The target is a CesT family chaperone from the type III secretion system of Pseudomonas, or possibly one domain of it.

Target sequence: MKQLLLRLAQRLAIEPPSADSHGCYHIFLEGHDLVLEPTGTQFTVRSVLPCALDLQGQEGLAAAQRALEMVTGWARRVPQAVVVDPQGQWVVEARVELAGLQYPRFERLLYAQVEALEALRPLFDMSPRRRHGGAMVCRP

The starting design is a 71-residue minibinder: QDEKEKLEEALDNFERTLDSILEVLKKASKNKDDRKKFRKKLKKVVKDEMKEYFKEFGFDDEAEDYLKKLD

Structure prediction before any mutation:
Amino acid sequence: MKQLLLRLAQRLAIEPPSADSHGCYHIFLEGHDLVLEPTGTQFTVRSVLPCALDLQGQEGLAAAQRALEMVTGWARRVPQAVVVDPQGQWVVEARVELAGLQYPRFERLLYAQVEALEALRPLFDMSPRRRHGGAMVCRP
Amino acid sequence: QDEKEKLEEALDNFERTLDSILEVLKKASKNKDDRKKFRKKLKKVVKDEMKEYFKEFGFDDEAEDYLKKLD
Repeated sequence: MKQLLLRLAQRLAIEPPSADSHGCYHIFLEGHDLVLEPTGTQFTVRSVLPCALDLQGQEGLAAAQRALEMVTGWARRVPQAVVVDPQGQWVVEARVELAGLQYPRFERLLYAQVEALEALRPLFDMSPRRRHGGAMVCRP
Repeated sequence: QDEKEKLEEALDNFERTLDSILEVLKKASKNKDDRKKFRKKLKKVVKDEMKEYFKEFGFDDEAEDYLKKLD
């Protein structure tokens, strides 16, 4: 993990990230926060989505279905899934084998995370649509 | 062999996403019939994509076992 992060930092011309008190690495990439957590022979890349879906409503149900369609549609290309953590937060998560992982694949995995977040943004983004007098509307 | 590992990873991702959505649905919806209907709809999404994956990569013999996991 550390050597891959050093190489990433050199390529991005940034300071190499240090592990936090839980052994996780935080990376800000293309406007997104990525958390890398080593777990035995694997690590996870995890990003929290900006809002939770309301599955009591039809819009939330449609968004959840669309998110599943996206995950199933890209599953043979990239390892990203959409899950809910114990705090009820919706997250984009990938589990990756660390052994034998070369830098080019490591970089592609991080950019795949960014692409997944960008694709899911319309479903989970609280980007308000102003309709009258600055009223805000949460979109699924 | 390498293709089968990718298939198993994809199936795991489908199942994790599906299970997460269904867990939230169970807490959010009190109507058992509505939950069952939506659950079937989501399982169909996964089944349809898995069928295309199996067909594309020639794993038709393995497909029936994996699709039964979603029933």

The site combines a helical face of the target, from Leu61 to Arg76, with a strand running from Ala81 to Val84 and nearby residues including Leu55, Trp90 and Glu93. The binder's first helix lies along both strand and helical face, while its second follows the face from Leu61 toward Arg76. All structures and binding effects here are a computational model's best guesses, and none has been measured. Each mutant is compared with its parent, the best design up to that point.

## Mutant 1: T17L

With T17L installed, the binder is predicted to be far inferior. Its Thr17 touches target Leu68, Val71 and Val82 and hydrogen-bonds to the Val82 backbone. Leucine reaches Val83 but gives up Val71 and the hydrogen bond, and binder Asn13 also loses its bond to target Pro79. A larger side chain with no hydroxyl probably sits poorly against the strand.

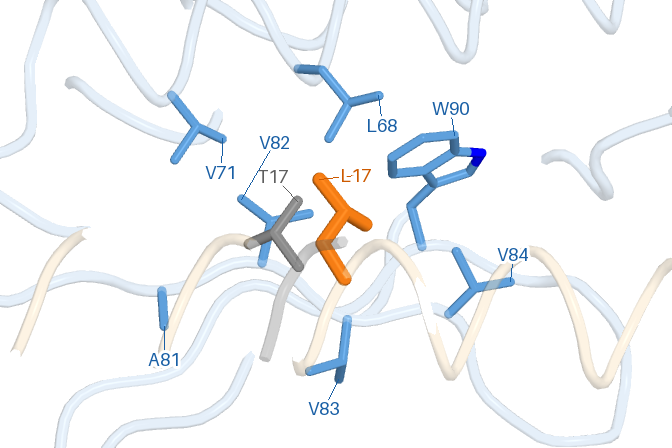
T17L near target Leu68, Val71, Val82 and Val83, with the old side chain gray, the new one orange and target residues blue. Each close-up shows one of several predicted models, with close polar atoms joined by dashes; the description keeps to bonds found in a majority of the models.

## Mutant 2: A28V and V45A

Placed in the parent, A28V and V45A shift predicted binding very unfavorably. Binder Ala28 normally meets target Leu55 and makes a backbone hydrogen bond to Gln56, while binder Val45 covers Leu68 and Glu69. The mutant cannot be placed reliably, so crowding at 28 and lost coverage at 45 are only possibilities.

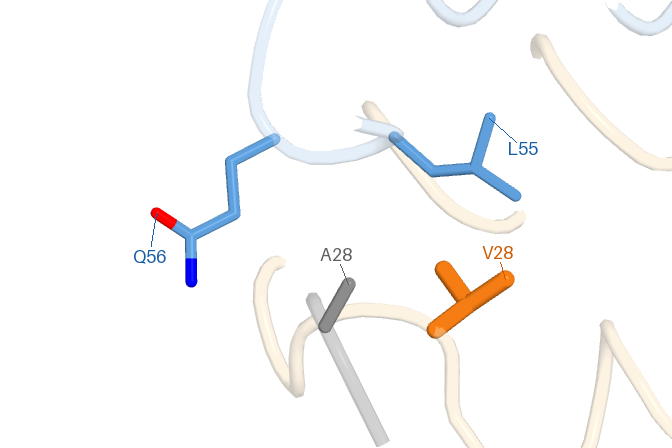
A28V laid onto the parent's pose, beside target Leu55 and Gln56.

## Mutant 3: L25T and L42M

With L25T and L42M in place, the binder is predicted to bind worse. Shortening binder Leu25 forfeits target Leu55, while binder Met42 keeps the old contacts with target Gln65 and Leu68 and adds Glu69. The pose moves, and binder Phe14 leaves target Thr72. Either replacement could be responsible.

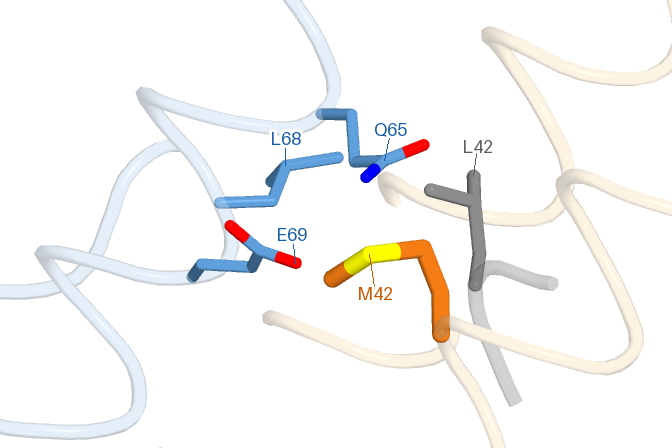
L42M beside target Gln65, Leu68 and Glu69.

## Mutant 4: I21Y and L42Y

I21Y with L42Y is a large predicted impairment. Binder Ile21 nestles against target Ala64 and Trp90, and binder Leu42 against Gln65 and Leu68. Tyrosines may be too bulky for this central region, but the model finds no trustworthy arrangement to confirm that.

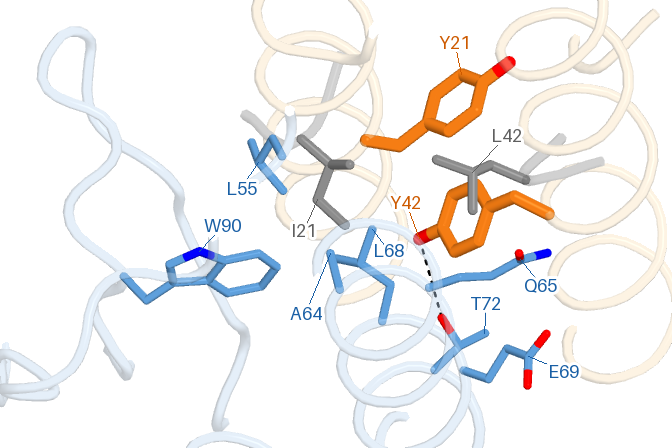
L42Y and I21Y among target Ala64, Gln65, Leu68 and Trp90.

## Mutant 5: N13I and L42W

The modeled complex suggests that N13I and L42W greatly loosen binding. Isoleucine lacks the amide with which binder Asn13 can bond to the target's Pro79 backbone, and tryptophan needs much more room than leucine beside Gln65 and Leu68. The docking is uncertain, and the two effects cannot be separated.

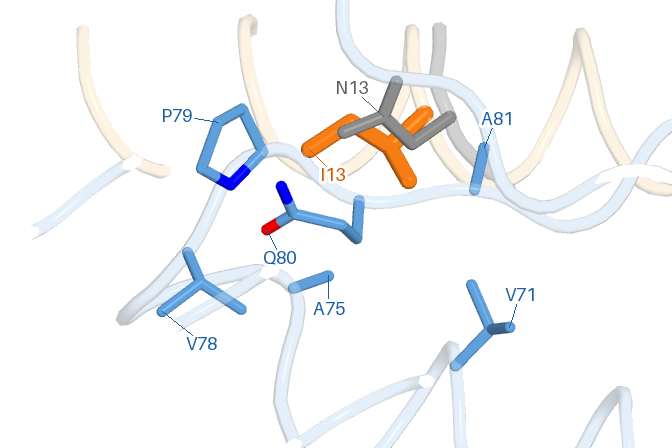
N13I near target Pro79, Gln80 and Ala81.

## Mutant 6: A10I

A10I is expected to make an inferior binder. Both side chains touch target Ala75. Elsewhere, binder Phe14 gains Val71 and Tyr53 bonds to the Thr72 backbone, but binder Thr17, Val24 and Ala28 lose target Val71, Trp90 and Leu55, respectively. In this parent, extra bulk at one end of the helix may unsettle the other.

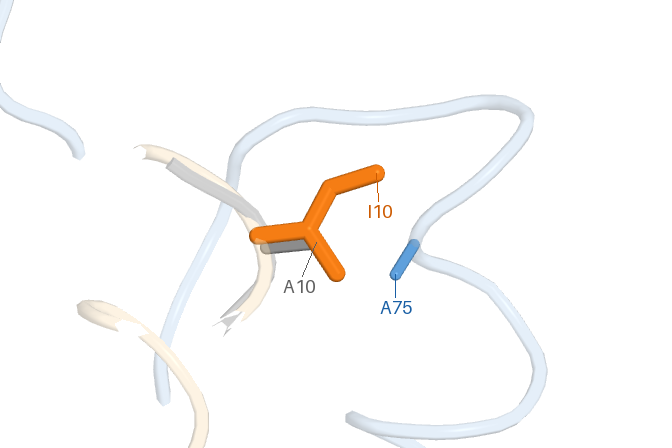
A10I next to target Ala75.

## Mutant 7: S20I

S20I shifts predicted binding sharply for the worse, and no dependable pose emerges. Binder Ser20 lies against target Val83 and Val84 and hydrogen-bonds to the Val84 backbone. Those valines might seem to invite a hydrophobic partner, but isoleucine removes the hydroxyl and probably holds the helix away from the strand.

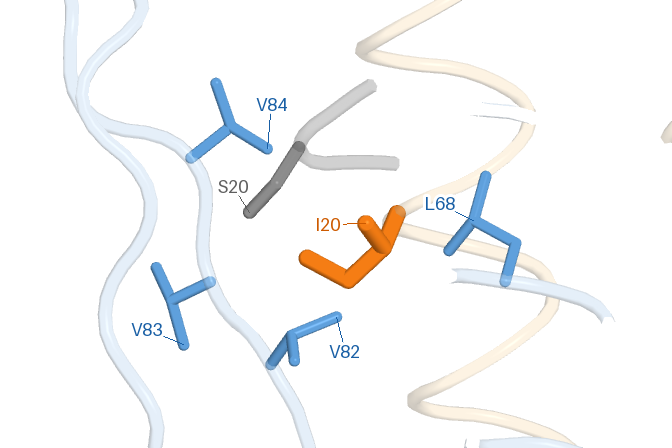
S20I facing target Val82, Val83 and Val84.

## Mutant 8: E9R

With E9R in place, the binder is predicted to bind better. Neither glutamate nor arginine touches the target consistently, so contacts do not explain the gain. Reversing the charge could act within the acidic start of the binder's helix or at longer range. This mutant becomes the parent.

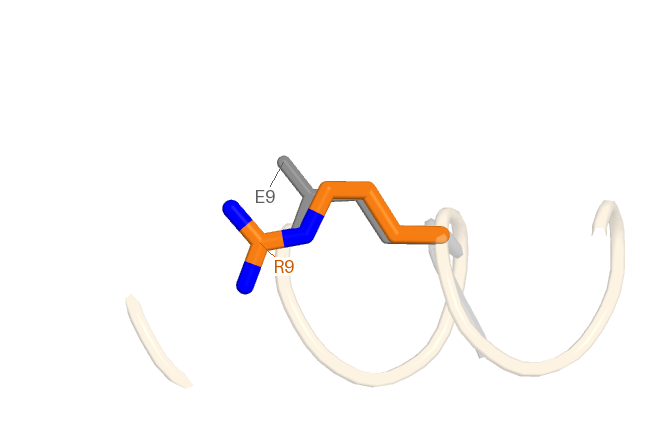
E9R, with no target residue close enough to be drawn.

## Mutant 9: R16E and V46A

R16E with V46A is a major predicted setback. Binder Arg16 forms a salt bridge with target Glu93, despite lying against the positively charged Arg95. Glutamate touches Val83 but turns that bridge into a meeting of like charges. Meanwhile, binder Ala46 no longer reaches target Leu68 as valine does. Both changes could contribute.

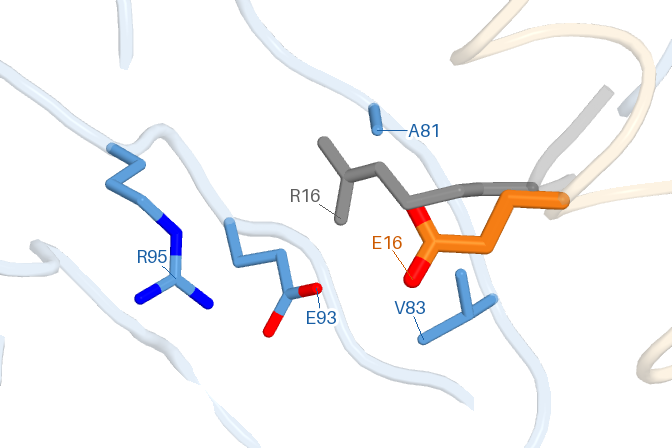
R16E near target Val83, Glu93 and Arg95.

## Mutant 10: Q1M and E3D

The modeled complex suggests that Q1M and E3D tighten binding. Both lie at the binder's amino terminus, with no lasting target contact before or after, so the interface offers no explanation. They are carried forward together with E9R.

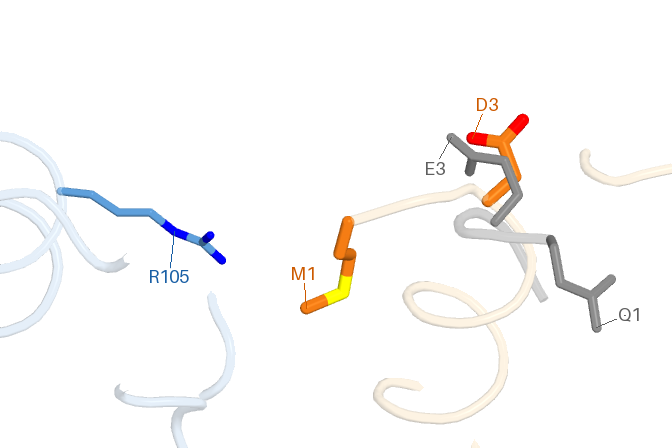
Q1M and E3D near target Arg105, with the old binder laid onto the new pose.

## Mutant 11: T17L

With T17L installed in the updated parent, the binder is predicted to be inferior. Leucine now touches target Leu68 and Thr72, abandoning Val71 and Val82 along with the backbone hydrogen bond. Binder Leu18, Ser20 and Ile21 also shed contacts. The leucine settles differently than in mutant 1, but the same bond disappears, which suggests that the hydroxyl matters.

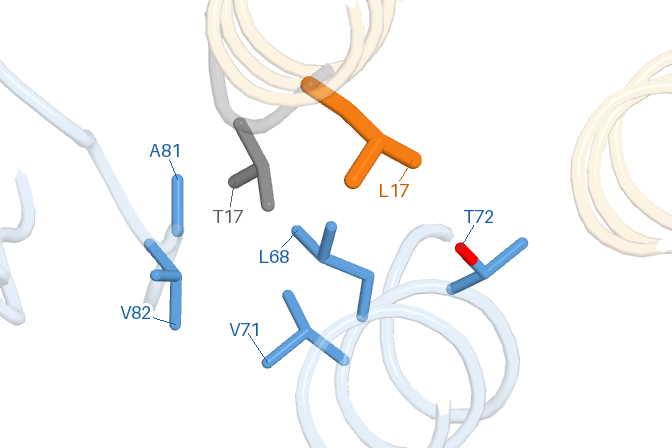
T17L among target Leu68, Val71, Thr72 and Val82.

## Mutant 12: A10I and E49Q

Placed in the parent, A10I and E49Q shift predicted binding favorably. Binder Ala10 only grazes target Ala75 in this parent, and isoleucine makes firmer contact. Binder Gln49 rests on target Thr72 as glutamate does, but without the charge. Along the binder's second helix, Lys41 gains a hydrogen bond to target Gln65, Tyr53 gains one to the Thr72 backbone, and Glu56 settles against Arg76.

A10I alone was unfavorable in the starting design, so the difference could come from E49Q, the pairing or the changed parent. Both replacements are kept.

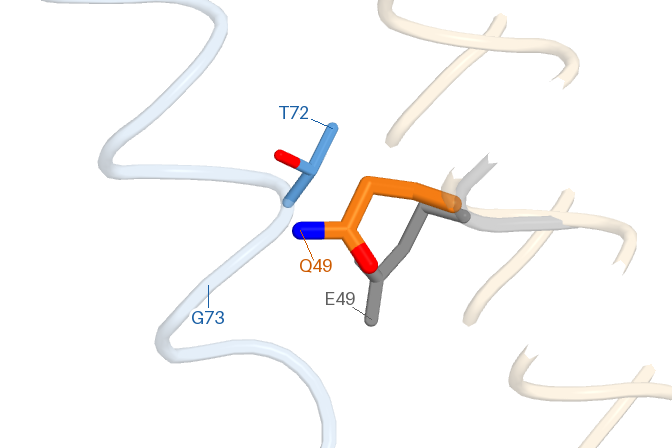
E49Q beside target Thr72 and Gly73.

## Mutant 13: N13H

With N13H in place, the binder is expected to bind much worse. Histidine preserves asparagine's hydrogen bond to the target's Pro79 backbone and its contact with Ala81, and also leans on Pro79. The only loss is between binder Arg16 and target Val83, which hardly accounts for so large an effect. The ring may fit awkwardly even though the bond survives.

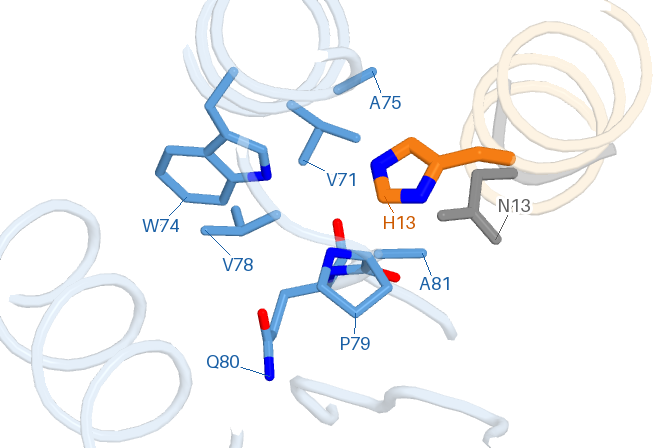
N13H near target Ala75, Pro79 and Ala81.

## Mutant 14: F14H and K41E

F14H with K41E is a severe predicted impairment. Binder Phe14 covers target Thr72 and Ala75, whereas histidine trades Ala75 for Leu68. Binder Glu41 touches target Leu61 and gives up lysine's hydrogen bond to Gln65. The binder shifts, breaking the bond from its Asn13 to target Pro79. With both helices altered, the cause is ambiguous.

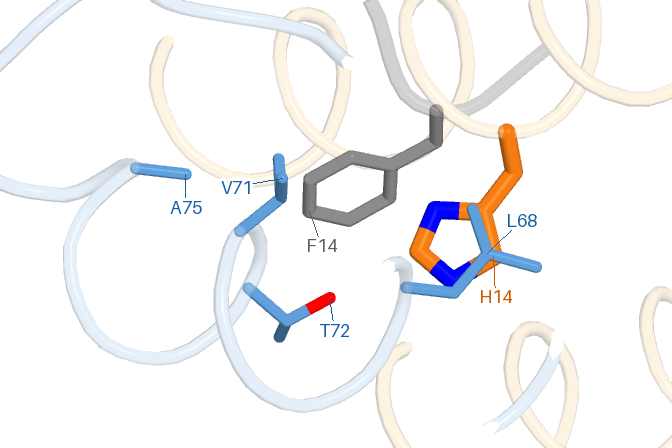
F14H near target Leu68, Thr72 and Ala75.

## Mutant 15: D12I and F14H

The modeled complex suggests that D12I and F14H loosen binding considerably. Binder position 12 stays clear of the target with either residue, while binder His14 leaves target Ala75 and only brushes Leu68 and Thr72. Binder Arg9 picks up hydrogen bonds to the target backbone at Ala75 and Arg76, but binder Phe38 and Lys41 lose their links to Gln65, and Val45 leaves Leu68. The new bonds apparently do not compensate.

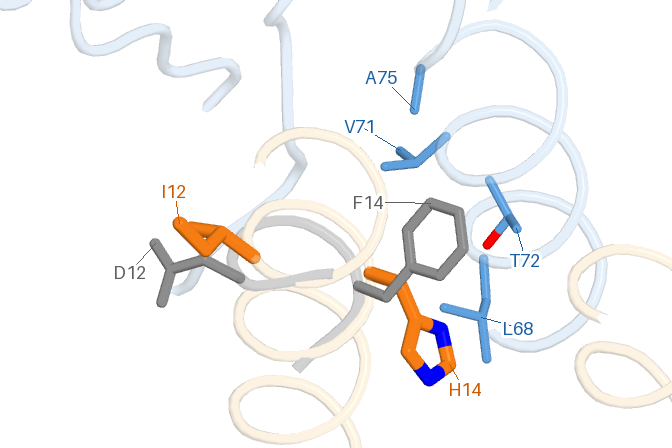
F14H and D12I, with target Leu68, Val71, Thr72 and Ala75.

## Mutant 16: F14H

With F14H alone, the binder is predicted to be far inferior. Histidine again leaves target Ala75 and merely skims Leu68 and Thr72. Binder Ile10 and Tyr53 find new contacts, but Phe38 loses target Gln65 and Val45 loses Leu68. This replacement is thus enough to cause a large drop. The smaller, more polar ring probably covers the target's methyl groups less well than phenylalanine.

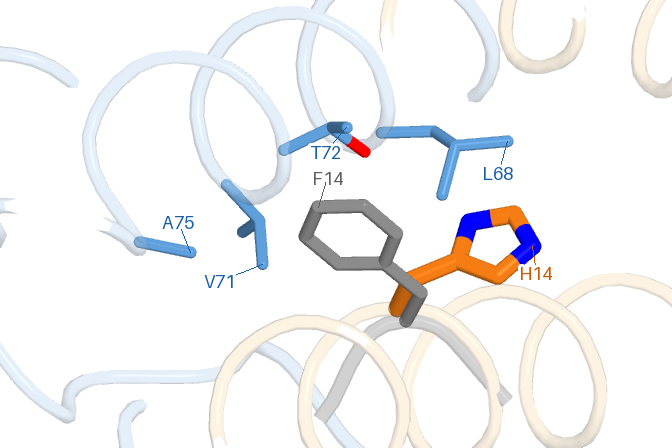
F14H facing target Leu68, Val71, Thr72 and Ala75.

## What the target wants

The best design is mutant 12, carrying Q1M, E3D, E9R, A10I and E49Q. Its modeled interface is confident, and it is predicted to bind far better than the starting design.

Final sequence: MDDKEKLERILDNFERTLDSILEVLKKASKNKDDRKKFRKKLKKVVKDQMKEYFKEFGFDDEAEDYLKKLD

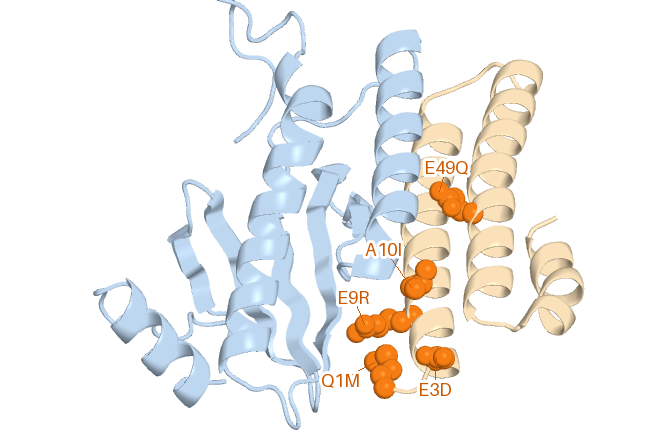
The final complex, with the target pale blue, the binder pale orange and side chains that differ from the start as orange spheres.

The predictions favor compact polar side chains where the binder meets exposed target backbone: Asn13 at Pro79, Thr17 at Val82 and Ser20 at Val84. They also favor the nonpolar ring of binder Phe14 over target Thr72 and Ala75. Single replacements support each of these, and argue against histidine at 13 or 14, leucine at 17 and isoleucine at 20.

Evidence from paired replacements is less specific. It favors keeping the binder's aliphatic residues at their present size: Ile21 at target Ala64 and Trp90, Leu25 and Ala28 at Leu55, and Leu42, Val45 and Val46 around Leu68. Large aromatics at 21 or 42 look best avoided, as does reversing the charge of binder Arg16, opposite Glu93, or Lys41, opposite Gln65.

The predicted gains come from the margins, through binder Ile10 and Gln49 together and through amino-terminal changes that make no consistent target contact. The model favors refining those edges while preserving the close-fitting center.